Refining a nanobody against a Hydrogenophaga tautomerase family protein

The target is a tautomerase family protein from Hydrogenophaga: MPIIKFHVPDHPADDQALAQMADRIHEVCVGALQAQPDAIQLLIVPSRVLCGQPVYIEVLYREQPHRNAPVMAQLMQVLAAQSQAVFGATPRIRCIAVDQRLLHALH

The starting nanobody, numbered sequentially along its chain: QVQLQESGGGLVQAGGSLRLSCAASGSIDGSYFMGWYRQAPGKQRELVAVIFRSATKYADSVKGRFTISRDNAKNTVYLQMDSLRPEDTAVYYCNAWRPRRPGENYWGQGTQVTVSS

All structures and binding outcomes here are computed predictions, not measurements.

Q: With the starting nanobody as the baseline, what does Arg53Leu do? Arg53, in CDR2, lies against the target's Glu27 and forms a salt bridge with it.

A: The swap is predicted to diminish binding sharply, and no reliable pose emerges. Leucine cannot pair with a carboxylate, which is the likely problem.

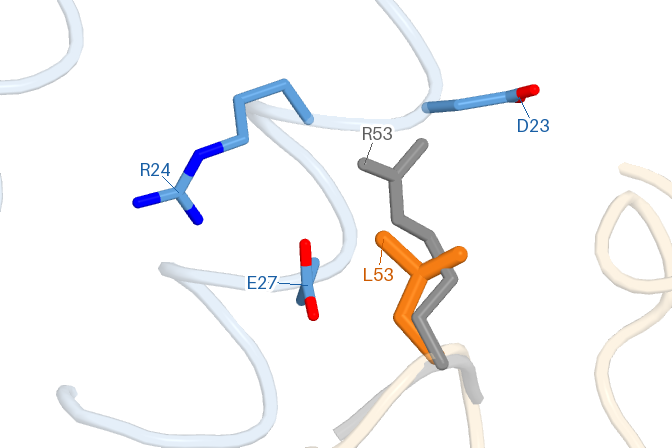
Arg53Leu overlaid on the baseline pose near target Asp23, Arg24 and Glu27, with the old side chain gray, the new one orange and target residues blue. These views use one predicted model apiece and draw its polar contacts as dashes; the text follows the consensus of the predictions, so the two can differ.

Q: What about Arg100Glu in CDR3? Arg100 rests on the target's Ala19 and Ala22 and makes a salt bridge to Asp23.

A: Predicted binding falls steeply, leaving the nanobody's placement uncertain. Glutamate probably repels Asp23, since both carry negative charge.

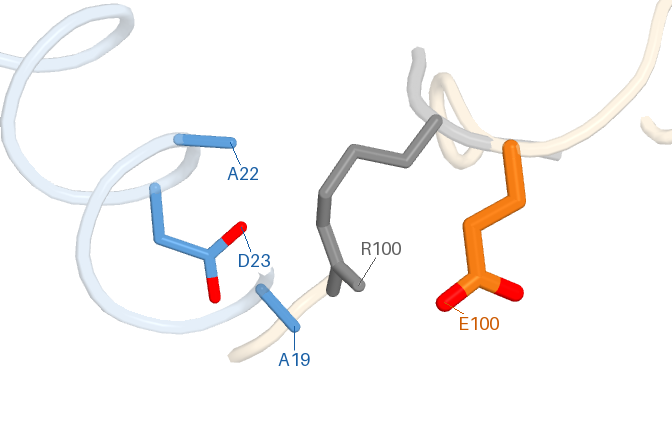
Arg100Glu overlaid on the baseline pose beside target Ala19, Ala22 and Asp23.

Q: How does Arg100Tyr fare in place of that same salt-bridging arginine?

A: Predicted binding is essentially unchanged, so the baseline keeps arginine. Tyrosine lies against the target's Leu18, Ala19 and Ala22, while the nanobody's Trp97 loses touch with target Asp38. Extra nonpolar contact may compensate for the missing salt bridge.

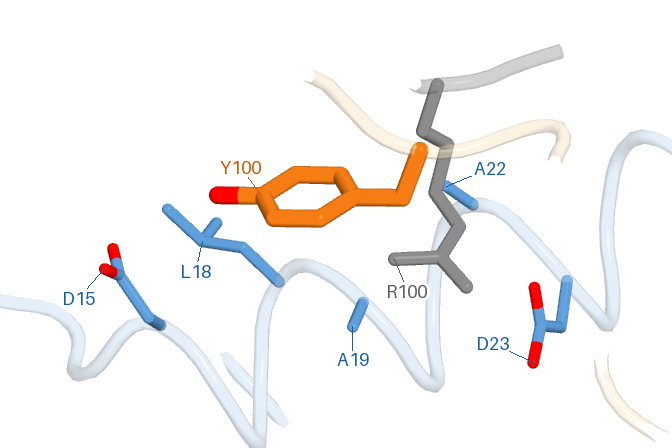
Arg100Tyr with target Leu18, Ala19, Ala22 and Asp23.

Q: In CDR1, Phe33 touches the target's His26, Val30 and Pro37. What happens with Phe33Thr?

A: This design is predicted to boost binding and becomes the baseline. Threonine gives up Val30 but keeps Pro37 and hydrogen-bonds to His26, which the nanobody's Trp97 now also reaches. A small polar side chain seems to suit the histidine better than a bulky ring does.

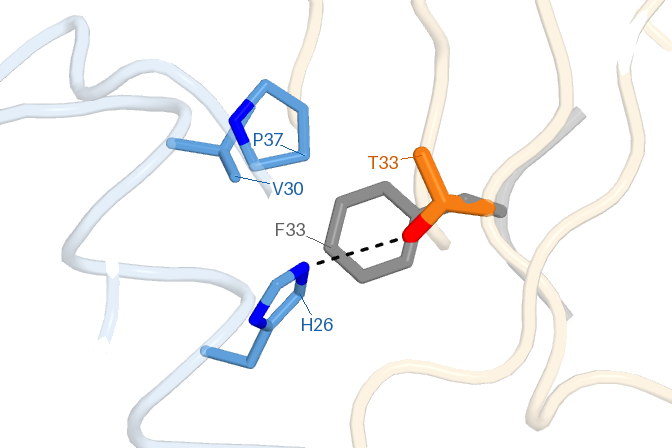
Phe33Thr with target His26, Val30 and Pro37.

Q: Lys57, in CDR2, runs along the target loop Gln34, Ala35 and Gln36, hydrogen-bonding to the Gln34 backbone. What does Lys57Tyr do?

A: It is predicted to diminish binding. Tyrosine covers the same residues but trades the backbone bond for one to Gln36, and the nanobody's Trp97 leaves target His26. The new bond appears to be a poor substitute.

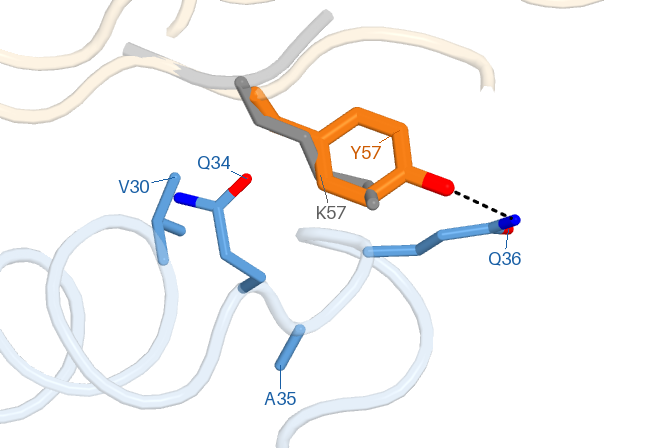
Lys57Tyr with target Gln34, Ala35 and Gln36.

Q: And Lys57Trp, which puts a larger ring on that loop?

A: Again, predicted binding drops. Tryptophan touches the target's Gln34, Gln36 and Pro37 without the backbone bond. The nanobody's Thr33 loses both its contacts, and Trp97 loses His26. Both rings seem to unsettle a fit that slender, flexible lysine allows.

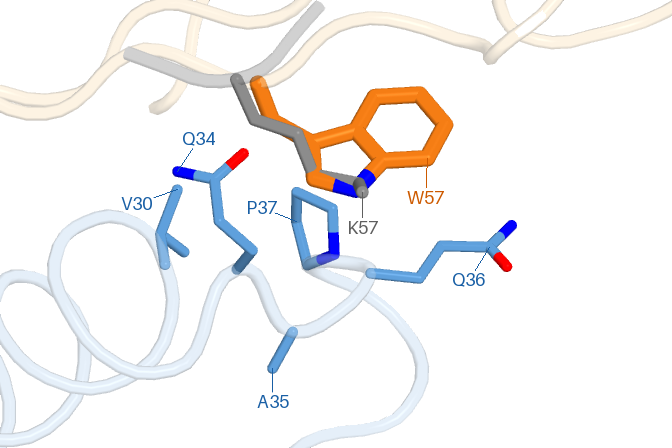
Lys57Trp with target Gln34, Ala35, Gln36 and Pro37.

Q: What comes of Arg53Asn/Ala55His in CDR2? In this baseline, Arg53 touches the target's Asp23 as well as pairing with Glu27, and Ala55 sits against Glu27 and Val30.

A: The pair is predicted to diminish binding greatly, with no dependable pose. Losing the salt bridge could suffice, though histidine might also crowd the target helix.

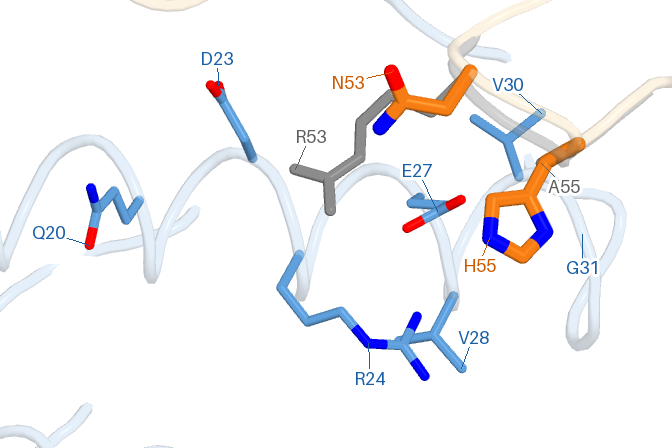
Arg53Asn/Ala55His overlaid on the baseline pose near target Asp23, Glu27 and Val30.

Q: How does Arg53Ser alone do beside the target's Asp23 and Glu27?

A: Predicted binding suffers heavily, and the complex has no trustworthy arrangement. Greasy and polar replacements have now fared alike, suggesting that arginine's charge and reach are what count.

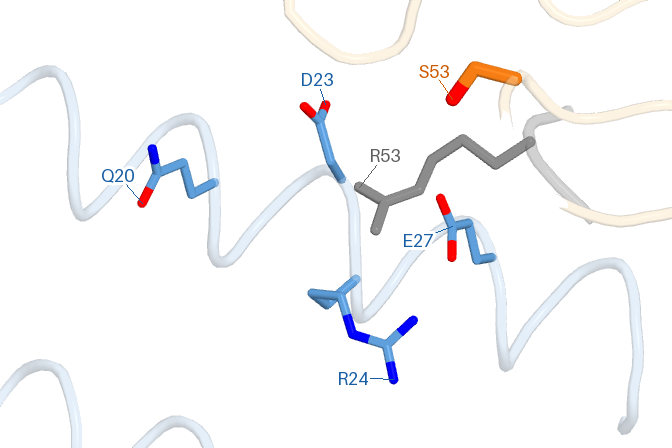
Arg53Ser near target Asp23, Arg24 and Glu27.

Q: Ser31, in CDR1, only grazes the target's Asp23. What is the effect of Ser31Lys?

A: The swap is predicted to diminish binding. Lysine makes no lasting contact with the target, so a nearby acid does not guarantee a salt bridge. The contacts leave the decline unexplained.

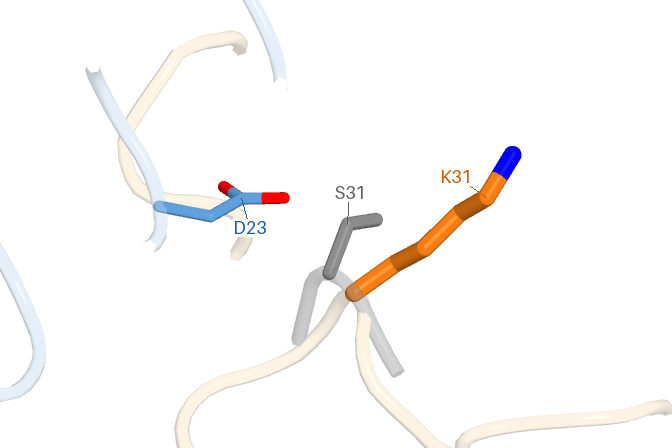
Ser31Lys near target Asp23.

Q: What about Phe52Tyr/Ala55Lys? Phe52, in CDR2, spans the target's Asp23, His26 and Glu27, with Ala55 against Glu27 and Val30.

A: A large loss of binding is predicted, and the pose becomes uncertain. Either the added hydroxyl or the long lysine could crowd the helix, but their effects cannot be separated.

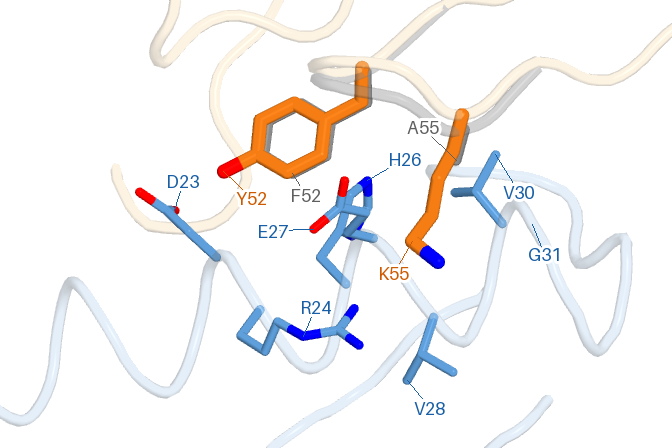
Phe52Tyr/Ala55Lys overlaid on the baseline pose near target Asp23, His26, Glu27 and Val30.

Q: Ala55Met/Pro99Leu changes that alanine along with Pro99, which rests on the target's His26 from CDR3. How does it fare?

A: Together they are predicted to diminish binding severely, without a credible pose. Methionine may be too large, or removing proline may loosen CDR3.

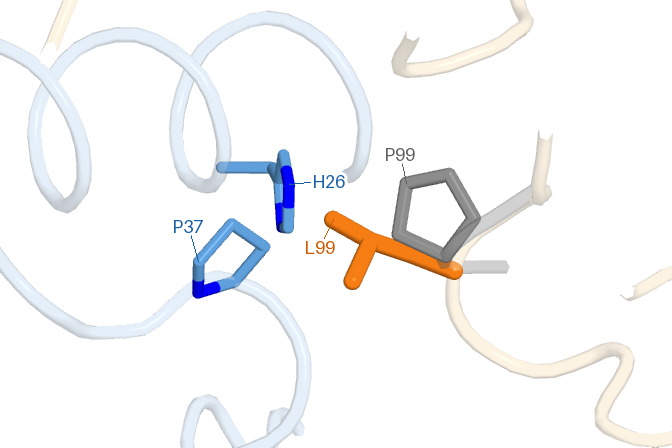
Pro99Leu overlaid on the baseline pose beside target His26 and Pro37.

Q: What does Ser31Thr/Ala55Ser do, with Ser31 at the edge of the target's Asp23 and Ala55 on Glu27 and Val30?

A: Predicted binding declines. Thr31 still just brushes Asp23, while Ser55 keeps alanine's contacts and adds a hydrogen bond to the Glu27 backbone. Burying a hydroxyl may cost more than that bond returns, but either swap could be responsible.

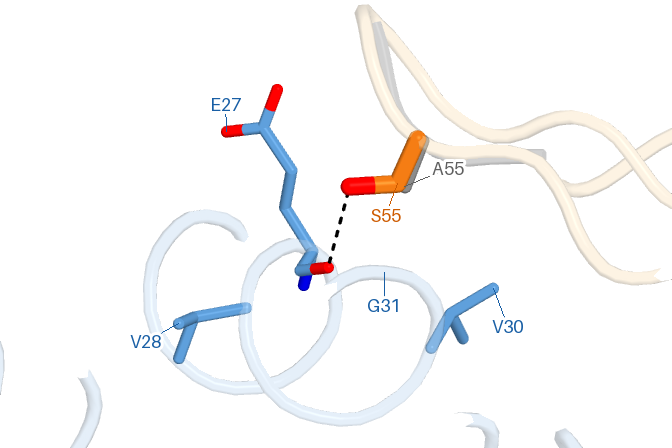
Ala55Ser with target Glu27, Val28, Val30 and Gly31.

Q: What if Ser31Gly removes the side chain that skims the target's Asp23?

A: This is also predicted to diminish binding, although the faint contact remains. Serine may help shape CDR1, a role that target contacts would not reveal.

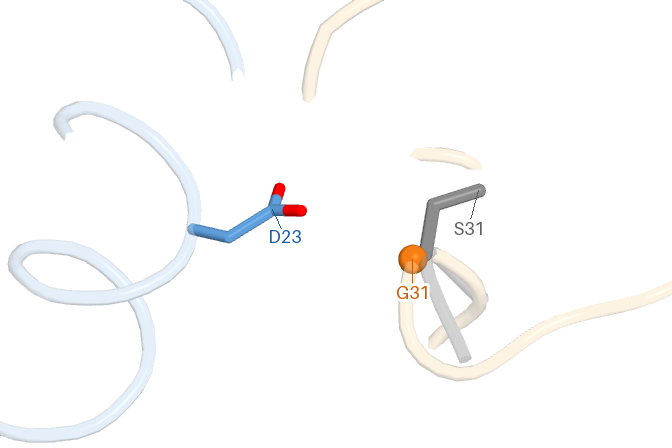
Ser31Gly near target Asp23.

Q: Tyr58, just after Lys57, makes only glancing contact with the target's Gln34. How does Tyr58Pro turn out?

A: Weaker binding is predicted. Proline still grazes Gln34, but the nanobody's Lys57 loses its bond to that residue's backbone, and both Thr33 and Trp97 lose their links to target His26. Proline probably distorts the backbone that positions these contacts.

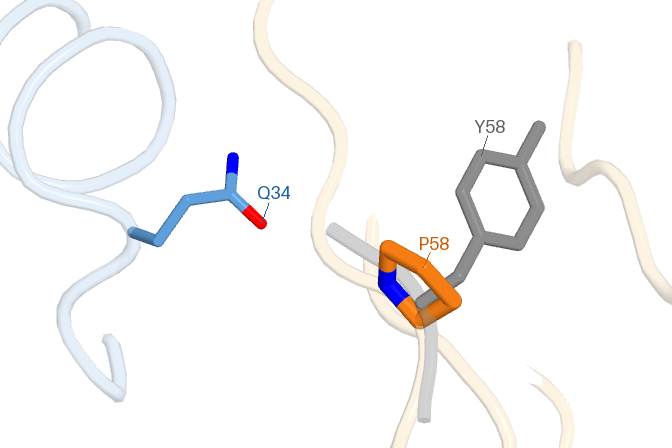
Tyr58Pro near target Gln34.

Q: Arg98, in CDR3, has no persistent contact with the target. What does Arg98His do?

A: It is predicted to boost binding and joins Phe33Thr in the baseline. Histidine makes no stable contact either, so any benefit is presumably indirect, perhaps through the shape of CDR3.

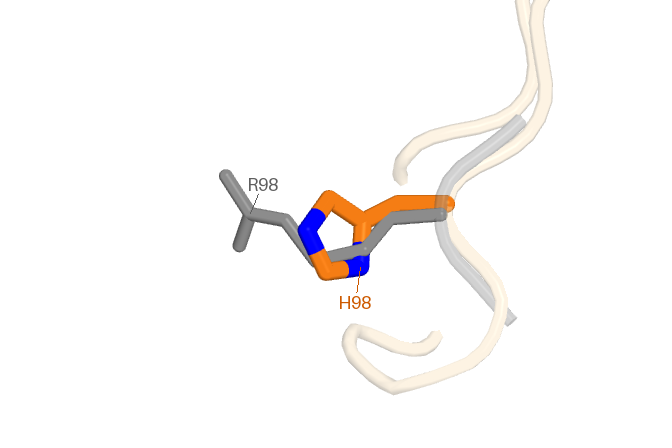
Arg98His, with no target residue close enough to draw.

Q: What about Ser54Thr/Trp97Tyr? Ser54, in CDR2, hydrogen-bonds to the target's Glu27 through both backbone and side chain, while Trp97, in CDR3, touches His26, Pro37 and Asp38.

A: The pair is predicted to boost binding, and both swaps enter the baseline. Thr54 preserves both bonds, and Tyr97 keeps Pro37 and Asp38 but lets go of His26. Threonine might steady its loop, or the smaller ring might fit more easily; neither can be credited alone.

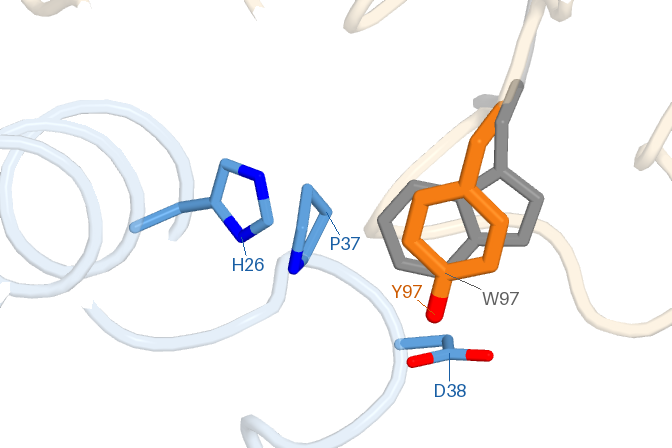
Trp97Tyr with target His26, Pro37 and Asp38.

The best design is Phe33Thr/Ser54Thr/Trp97Tyr/Arg98His, with a confidently modelled interface and far better predicted binding than the start: QVQLQESGGGLVQAGGSLRLSCAASGSIDGSYTMGWYRQAPGKQRELVAVIFRTATKYADSVKGRFTISRDNAKNTVYLQMDSLRPEDTAVYYCNAYHPRRPGENYWGQGTQVTVSS

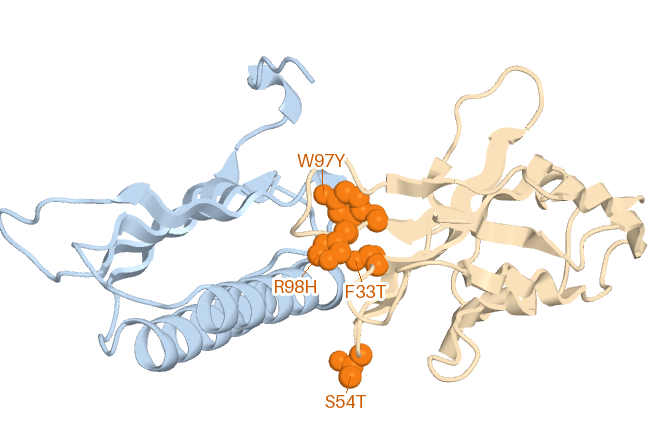
The final complex, with the target pale blue, the nanobody pale orange and the changed side chains as orange spheres.

So what does this target want? The predictions favor a nanobody that meets the acidic face of its helix. Target Glu27 takes a salt bridge from Arg53 and hydrogen bonds from a small hydroxyl residue at position 54, with Phe52 and Ala55 close alongside. Near target Ala19, Ala22 and Asp23, nanobody position 100 accepts arginine or tyrosine.

Target His26 is served by small, polar Thr33 and by Pro99. The nanobody's Val50 and an aromatic ring at position 97 cover target Pro37, while Thr56 and flexible Lys57 hydrogen-bond to target Gln34. At the nanobody's margins, the predictions prefer Ser31 and His98 for reasons the contacts do not show.

They argue against replacing Arg53 or putting glutamate at 100, large rings at 57 or proline at 58. Enlarging Ala55 also looks risky, though it was only tried alongside other swaps.